User: How can a small helical binder grip a surface where little nonpolar side chains lie among long charged ones? That is the problem at this site on bacterial tRNA-specific adenosine deaminase.

The target sequence is MDDAGFMRVALAEAAKAAASGEVPVGAVVVCGGKVFARGANRPIAASDPTAHAEIVALRRAARRRGNYRLPDCDLYVTVEPCAMCLGALVQTRIRRLVFGAPDPKAGAVSSTMRFPFERLNHRPEVLAGILAAESSALLRDFFRERRNS

The starting 70-residue minibinder is YREEMEQLFIEYLSLYYEYRDSLTPDQIAEFLAAIDRAIRKYGQYADDPEAAEYVRAFKYLRRLVRRAAQ

Predicted structure:
Amino acid sequence: MDDAGFMRVALAEAAKAAASGEVPVGAVVVCGGKVFARGANRPIAASDPTAHAEIVALRRAARRRGNYRLPDCDLYVTVEPCAMCLGALVQTRIRRLVFGAPDPKAGAVSSTMRFPFERLNHRPEVLAGILAAESSALLRDFFRERRNS
Amino acid sequence: YREEMEQLFIEYLSLYYEYRDSLTPDQIAEFLAAIDRAIRKYGQYADDPEAAEYVRAFKYLRRLVRRAAQ
């Protein structure tokens, strides 16, 4: 499975979030070329402001591994991560960050700030824009549905 | 059935976003019928939280497809 294939798995997590009334962000942790953990955005359902798709997926991966370090894993997320999530992935030593749509309001890779990986003790490889059009369309559909219902 | 259910949802979600601007009324009807079949099939597993989650997701996709038909 290639990067687009893994991002499609993350998009399905995002759609599940949308179906539950959550802003549709999905994430997948991939280790050894296989899906290792999934996460969907759920701060409302969990009453937890940190329950972003990335955090949910990283926590599940770390628990499954029995170790919070995931240096052989890639993180796929449908929307540009915020600063909180980028800080979390640094702690896990994630090898690659792959994301879809930019987030002009909260995205911290290069939208609201240029996250200072070089000043920290880990720098992932970063690839942007994978299935960005689909990620953006899913967000637009979600907010359109809420306005019309 | 969980693997099948997940893969089918991923395929249908991808199909919707790839073709949302070019589906004919007949294709929309066929797509809605396919989604309805998935909802019925996986709704049989109501006690499985994962199946319930995907059934909600198929229902959400159905709403998106219905609005595209309008």
């Amino acid at each position: 499975m290639d990067d687009a294939g893994f991002m499609r798995v993350a998009l399905a997590e995002a759609a599940k979030a949308a179906a539950s009334g959550e802003v549709p962000v999905g994430a997948v942790v991939v280790c050894g070329g296989k899906v290792f953990a999934r996460g969907a955005n759920r701060p409302i359902a969990a009453s937890d402001p940190t329950a972003h798709a990335e955090i949910v997926a990283l926590r599940r991966a770390a628990r499954r591994r029995g170790n919070y370090r995931l240096p052989d894993c890639d993180l796929y997320v449908t929307v540009e991560p915020c600063a909180m999530c980028l800080g979390a992935l640094v702690q896990t030593r994630i090898r690659r960050l792959v994301f879809g749509a930019p987030d002009p309001k909260a995205g911290a890779v290069s939208s609201t700030m240029r996250f200072p990986f070089e000043r920290l003790n880990h720098r992932p490889e970063v690839l942007a824009g994978i299935l960005a059009a689909e990620s953006s369309a899913l967000l637009r559909d979600f907010f359109r549905e809420r306005r019309n219902s | 059935y969980r693997e099948e259910m997940e893969q089918l949802f991923i395929e249908y979600l991808s199909l919707y976003y790839e073709y949302r601007d070019s589906l004919t009324p007949d294709q929309i009807a066929e797509f809605l019928a396919a989604i309805d079949r998935a909802i019925r099939k996986y709704g049989q597993y109501a006690d499985d939280p994962e199946a319930a989650e995907y059934v909600r997701a198929f229902k959400y996709l159905r709403r998106l497809v219905r609005r595209a038909a309008q």

Expert: It has to cover exposed alanines, such as the target's A12, A15 and A19, while accommodating charged neighbors like R8, K16, R38, D141 and E145. Every structure and binding effect discussed here is computed, not measured. Mutated positions always belong to the binder, and each mutant is compared with the running best, initially the starting design.

User: What do Q to D at position 27 and I to L at position 35 do? Neither old residue has a steady target contact.

Expert: Predicted binding is essentially unchanged. The replacements, both in the binder's second helix, also stay clear of the target. The starting design remains the running best.

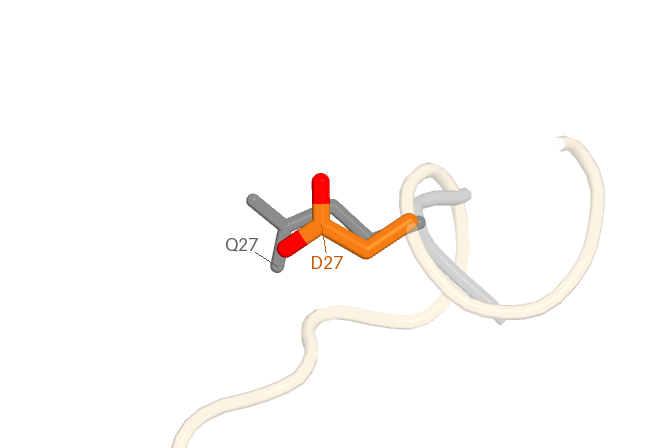
Q to D at position 27, with no target residue near enough to draw; close-ups show old side chains gray, new ones orange and target residues blue. In every panel, a dashed line is a polar contact in that particular model; the text goes by what most predictions agree on, which may be fewer bonds.

User: How about R to E at position 2 and F to L at position 9, in the first helix? R2 has no steady partner, while F9 rests on target A12 and A15.

Expert: This is a predicted gain, and both mutations carry forward. E2 has no steady partner either. L9 keeps A12, which binder L13 now also covers. Leucine may fit this shallow patch more easily, or the charge reversal may help, but their effects aren't separated.

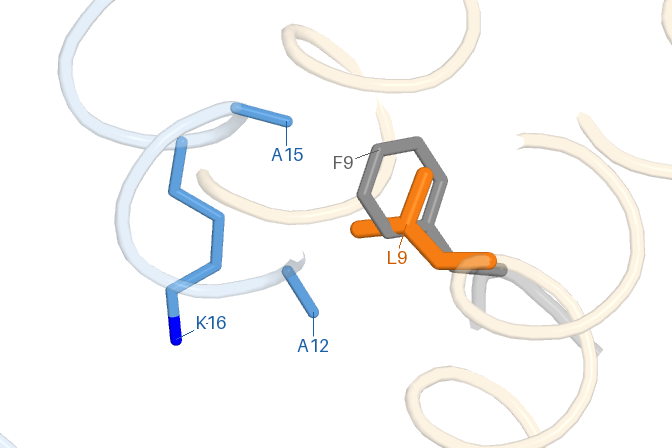
F to L at position 9, with target A12, A15 and K16.

User: Take E to W at position 6 and E to D at position 53. E6 forms a salt bridge with target R38, near the like-charged E13, and E53 lies against target K16 and pairs with its charge.

Expert: The predicted loss is large. W6 lies on target V9, D53 hardly reaches K16, and binder Y54 loses its hydrogen bond to that lysine. Binder E50 picks up salt bridges to K16 and R38, evidently without compensating. Tryptophan's bulk or aspartate's shorter reach could be responsible.

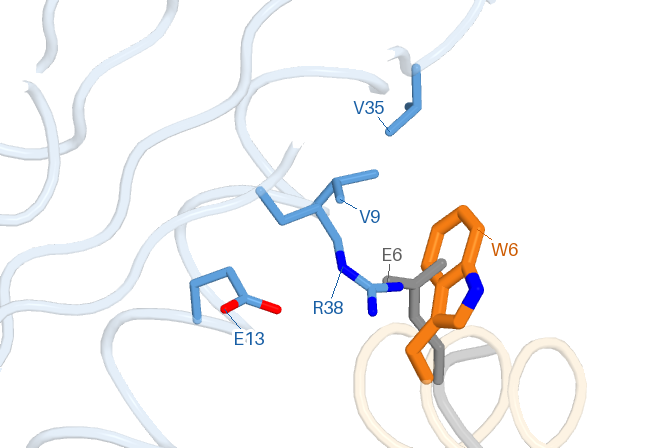
E to W at position 6, with target V9, E13 and R38.

User: Consider L to F at position 13, Y to W at position 54, R to L at position 56 and L to Y at position 64. On the target, L13 covers A12 and A15, Y54 hydrogen-bonds to K16, R56 grazes A19 and S20, and L64 meets D141 and E145.

Expert: They bring a large predicted loss, with no reliable placement of the binder. Larger aromatic rings may crowd the interface, though there are no dependable contacts to confirm that.

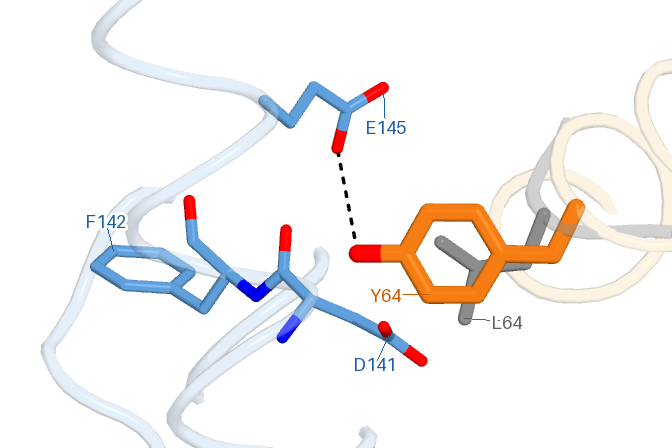
L to Y at position 64, with target D141, F142 and E145.

User: What about R to K at position 20 and A to L at position 57? R20 pairs with target D141 near the like-charged R140, and A57 sits against target K16.

Expert: Again the predicted loss is large. K20 holds no steady contact, while L57 spreads over target A15, K16 and A19, and binder E53 loses its salt bridge. Leucine may be too big where the helices approach closely.

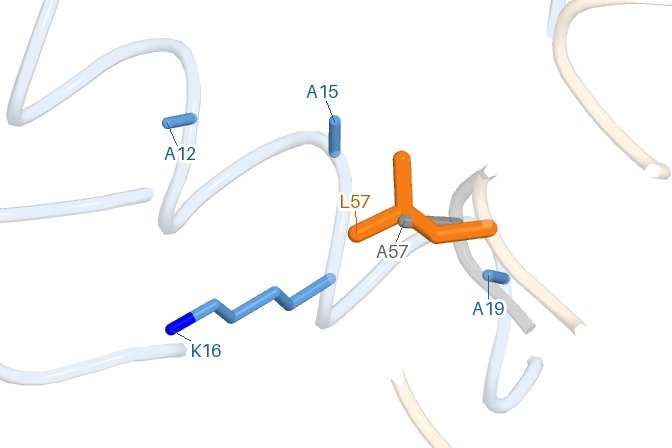
A to L at position 57, with target A15, K16 and A19.

User: Suppose we make Y to I at position 17, R to V at position 20, Y to Q at position 54 and R to V at position 56. Y17 lies across target E134, A137, L138 and D141, hydrogen-bonding to D141. R20 pairs with D141, Y54 bonds to K16, and R56 brushes A19 and S20.

Expert: A large predicted loss follows. I17 retains only E134, V20 has no steady partner, Q54 scarcely meets K16, and V56 rests on A19. Giving up both tyrosines' broad rings and hydroxyl groups is a plausible cause.

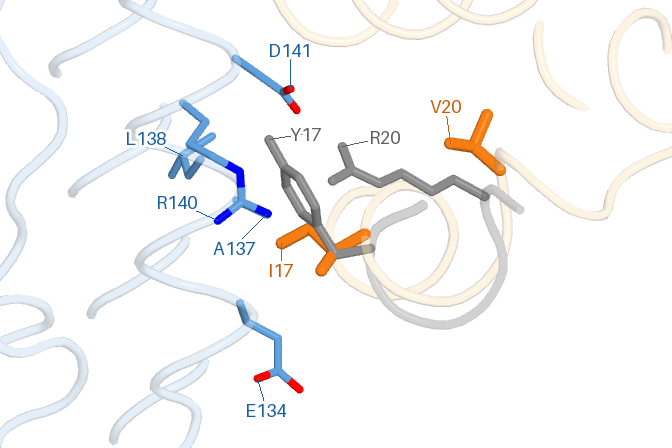
Y to I at position 17 and R to V at position 20, with target E134, A137, L138 and D141.

User: And S to E at position 14, E to Y at position 53, R to I at position 56 and L to T at position 64? S14 skims target R8, E53 pairs with K16, R56 skims A19 and S20, and L64 touches D141 and E145.

Expert: Together they give a large predicted loss. Yet E14 gains a salt bridge to R8, Y53 still lies on K16, I56 meets A19, and T64 keeps D141. These contacts don't readily explain the drop.

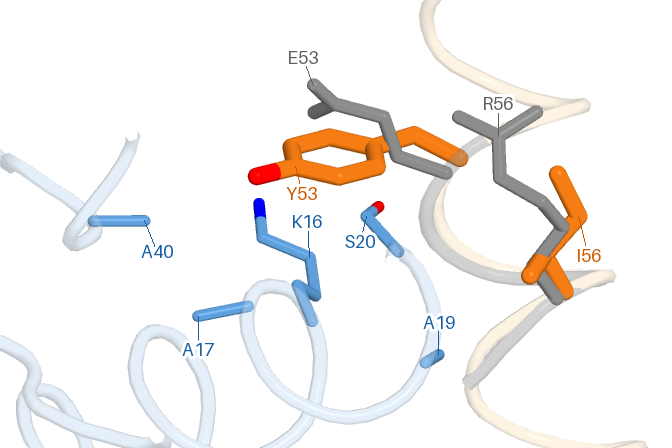
E to Y at position 53 and R to I at position 56, with target K16, A19 and S20.

User: What comes of A to V at position 52 and L to V at position 64, in the third helix? A52 has no steady contact, and L64 rests on target D141 and E145.

Expert: The prediction hardly moves, so neither is kept. V52 stays off the target and V64 holds only D141, while binder R56 gains a hydrogen bond to target S20. Leucine's extra reach seems dispensable.

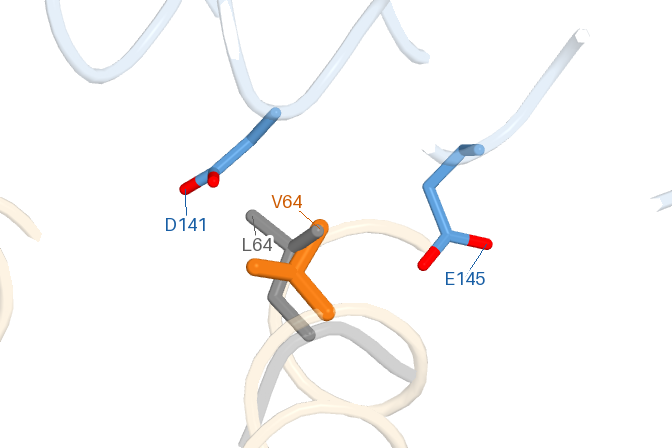
L to V at position 64, with target D141 and E145.

User: Now take E to R at position 18, R to I at position 56, Y to N at position 60 and R to A at position 67. E18 has no steady partner, R56 grazes target A19 and S20, Y60 covers A18 and A19, and R67 lies along R144 and pairs with E145.

Expert: That mutant shows a large predicted loss, and the binder shifts. N60 touches A19 and hydrogen-bonds to S20, but the other replacements have no steady contacts. Losing the ring and the salt bridge may loosen the third helix.

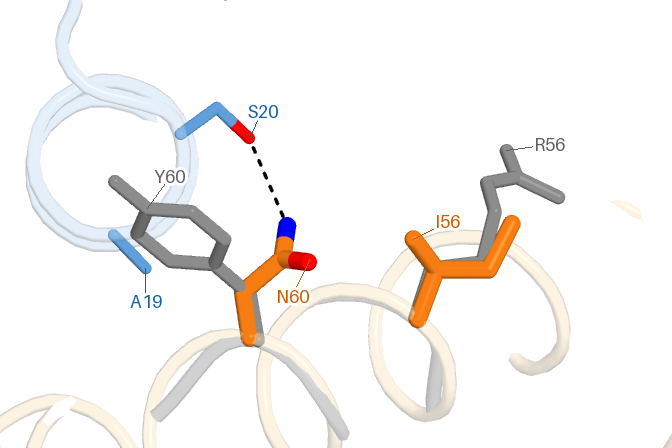
Y to N at position 60 and R to I at position 56, with target A19 and S20 and the old binder overlaid on the new pose.

User: How do I to V at position 10 and Y to F at position 60 fare? I10 lies against target R8 and V9, and Y60 against A18 and A19.

Expert: There is no clear predicted change, and the running best stands. V10 keeps the same partners, while F60 keeps the alanines and adds target L138. The ring probably matters more than its hydroxyl.

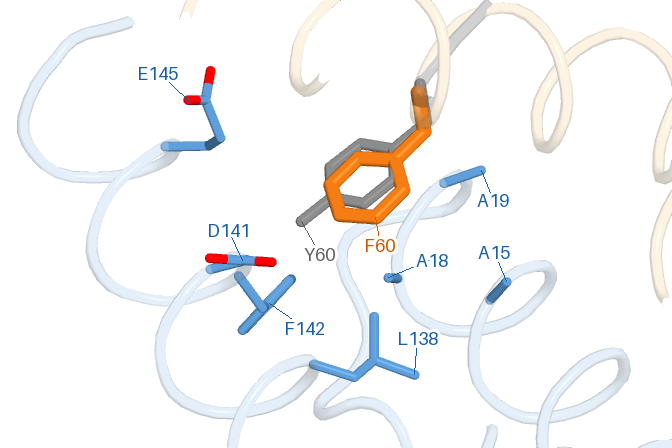
Y to F at position 60, with target A18, A19 and L138.

User: What if Y to F at position 60, the ring on target A18 and A19, comes with R to K at position 20, which pairs with D141?

Expert: Predicted binding stays level, and neither is adopted. F60 again reaches L138, and K20 only brushes target A137 and D141. That salt bridge appears expendable, which casts suspicion on L57 in the earlier mutant containing K20.

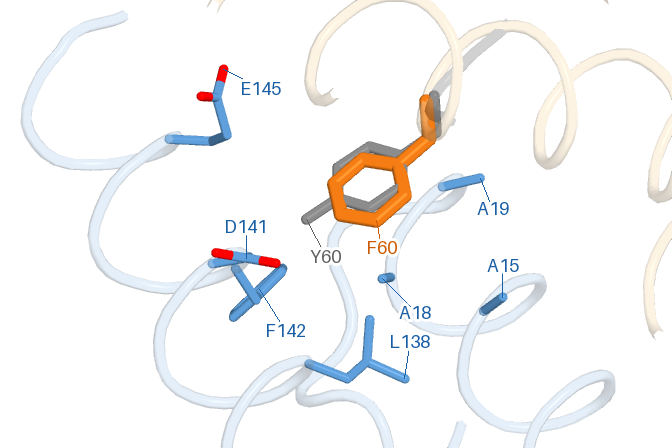
Y to F at position 60, with target A18, A19, L138 and F142.

User: Consider E to K at position 6, L to I at position 9, A to L at position 57 and L to G at position 64. The old residues touch target R38, A12, K16, and D141 with E145, respectively.

Expert: The result is a large predicted loss, without a trustworthy bound arrangement. Lysine could repel R38, glycine could weaken the helix, and L57 may again be too bulky, but none is isolated.

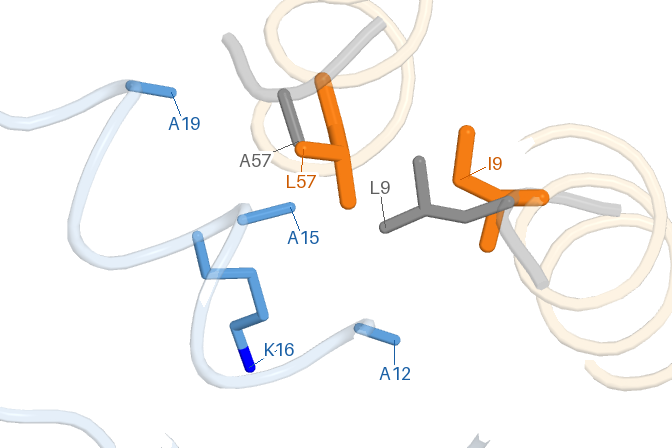
A to L at position 57 and L to I at position 9, with target A12, A15, K16 and A19.

User: What about Y to V at position 16, E to I at position 18, A to Y at position 57 and R to F at position 63? Y16 grazes target D141, E18 has no steady partner, A57 sits against K16, and R63 pairs with E145.

Expert: Here too the predicted loss is large, and the binder finds no convincing position. Crowding at position 57 would fit the leucine mutants, though the other mutations could contribute.

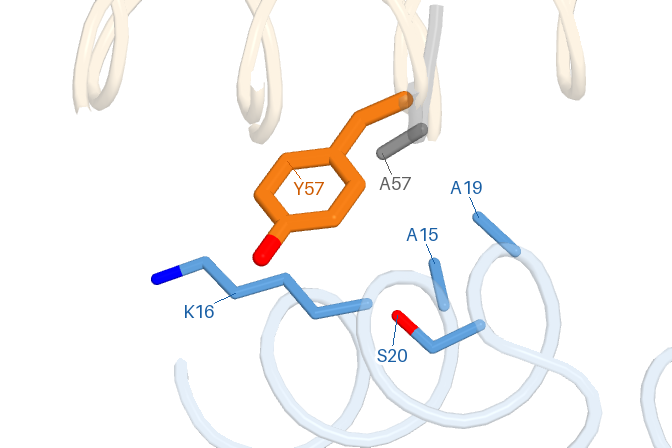
A to Y at position 57, with target A15, K16, A19 and S20.

User: And R to Y at position 20 with Y to S at position 60? R20 pairs with target D141, and Y60 covers A18 and A19.

Expert: They produce a large predicted loss. The binder moves, Y20 meets target E145 and hydrogen-bonds to N148, and S60 keeps only A19. As with asparagine, a small polar side chain at position 60 may leave the alanines poorly covered.

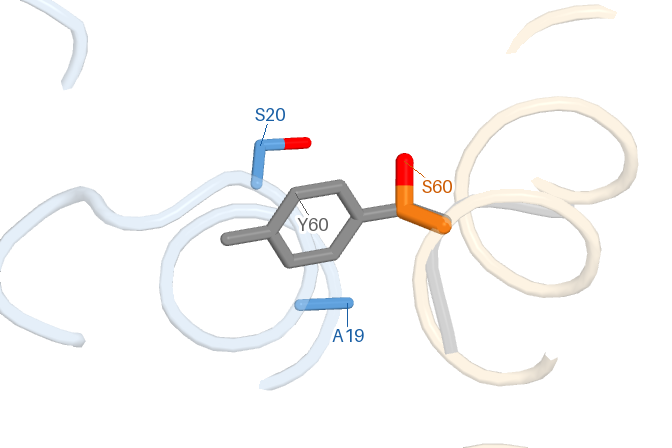
Y to S at position 60, with target A19 and S20 and the old binder overlaid on the new pose.

User: What follows from I to D at position 10 and E to D at position 53? I10 rests on target R8 and V9, and E53 pairs with K16.

Expert: A large predicted loss does. Both aspartates make only glancing contact, and binder Y54 again loses its bond to K16. Position 10 probably prefers a nonpolar group, although D53 has now appeared twice in mutants that fare poorly.

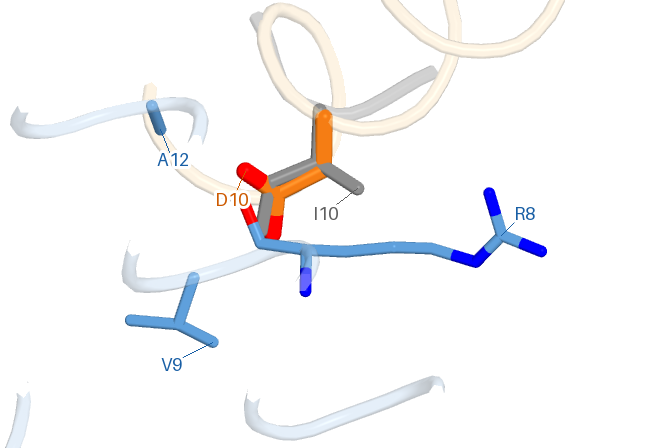
I to D at position 10, with target R8, V9 and A12.

User: Take Y to M at position 1, E to N at position 6, A to V at position 52 and L to V at position 64. Y1 and A52 lack steady contacts, E6 pairs with target R38 near E13, and L64 touches D141 and E145.

Expert: This gives a predicted gain, and all four enter the running best. M1 and V52 stay off the target, V64 keeps D141, and N6 lightly touches A12, E13 and R38. Binder E2 takes over the R38 salt bridge, while E53 loses its own to K16. The valines made little difference earlier, so relief of repulsion from E13 is a plausible reason, though M1 may contribute.

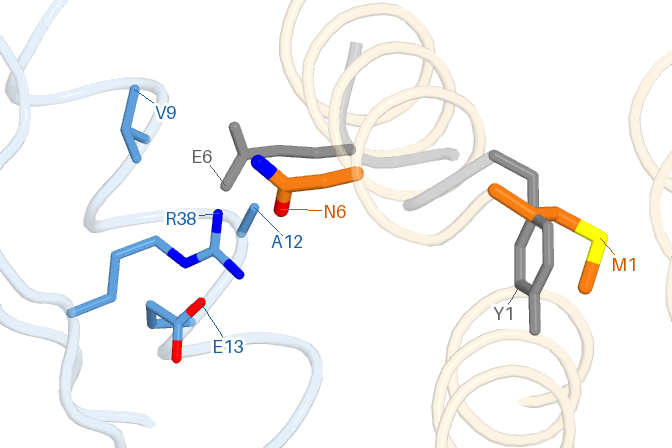
E to N at position 6 and Y to M at position 1, with target A12, E13 and R38.

User: How about L to F at position 9, F to I at position 31, A to P at position 46 and V to L at position 64? L9 touches target A12 and K16, V64 touches D141, and the others have no steady partners.

Expert: Neither a gain nor a loss is predicted, so none is kept. F9 covers A12 and A15, L64 regains E145, and I31 and P46 stay clear of the target. Positions 9 and 64 seem to accept either of their nonpolar residues.

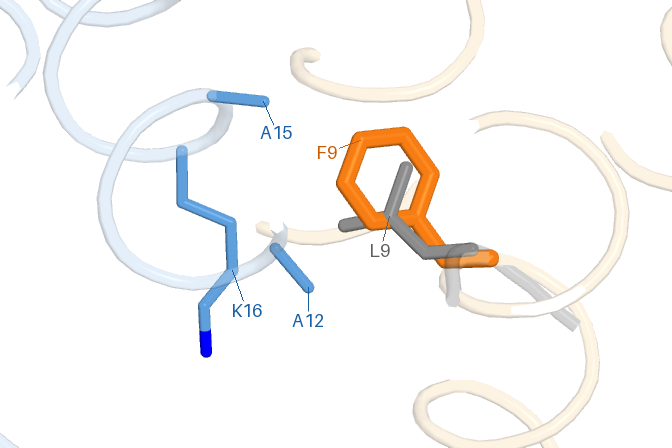
L to F at position 9, with target A12, A15 and K16.

User: What do Y to M at position 17 and R to N at position 63 do? Y17 spans target E134, A137, L138 and D141, hydrogen-bonding to D141, while R63 now just brushes E145.

Expert: They give a predicted loss. M17 retains only E134 and L138, and binder L13 slips off target A12 and A15. N63 brushes E145 much as arginine does, so the missing tyrosine is the likelier cause.

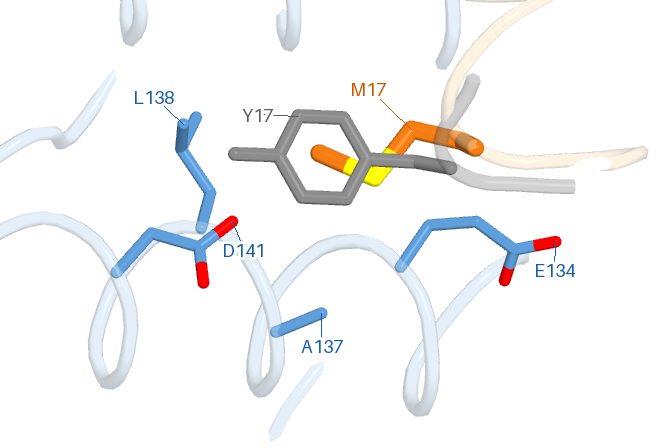
Y to M at position 17, with target E134, A137, L138 and D141.

User: Which design is best overall, and what does this target want?

Expert: The best, a predicted gain over the start, carries M1, E2, N6, L9, V52 and V64, and its sequence is MEEEMNQLLIEYLSLYYEYRDSLTPDQIAEFLAAIDRAIRKYGQYADDPEAVEYVRAFKYLRRVVRRAAQ

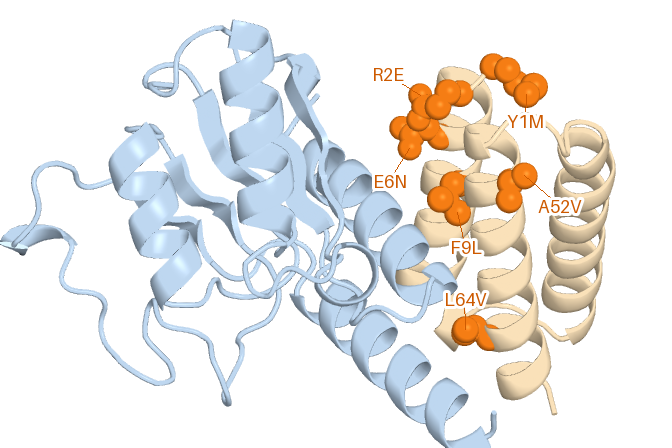
The final complex, with the target pale blue, the binder pale orange and side chains that differ from the start as orange spheres.

The predictions favor an interface carried by the binder's first and third helices. Nonpolar residues at positions 9, 10 and 13 cover the target's stretch from R8 to K16, and tyrosine at position 17 spans E134 to D141 while supplying a hydrogen bond. Around target K16, they favor glutamate at position 53, tyrosine at position 54 and a small alanine at position 57. Position 60 suits an aromatic ring over target A18 and A19, and position 64 takes valine or leucine. Neutral asparagine suits position 6, beside target E13, with binder E2 pairing with R38.

They disfavor bulk at position 57, small polar residues at position 60, aspartate at position 10 or 53, and replacing Y17. Those mutations all came with others, so each preference is an inference.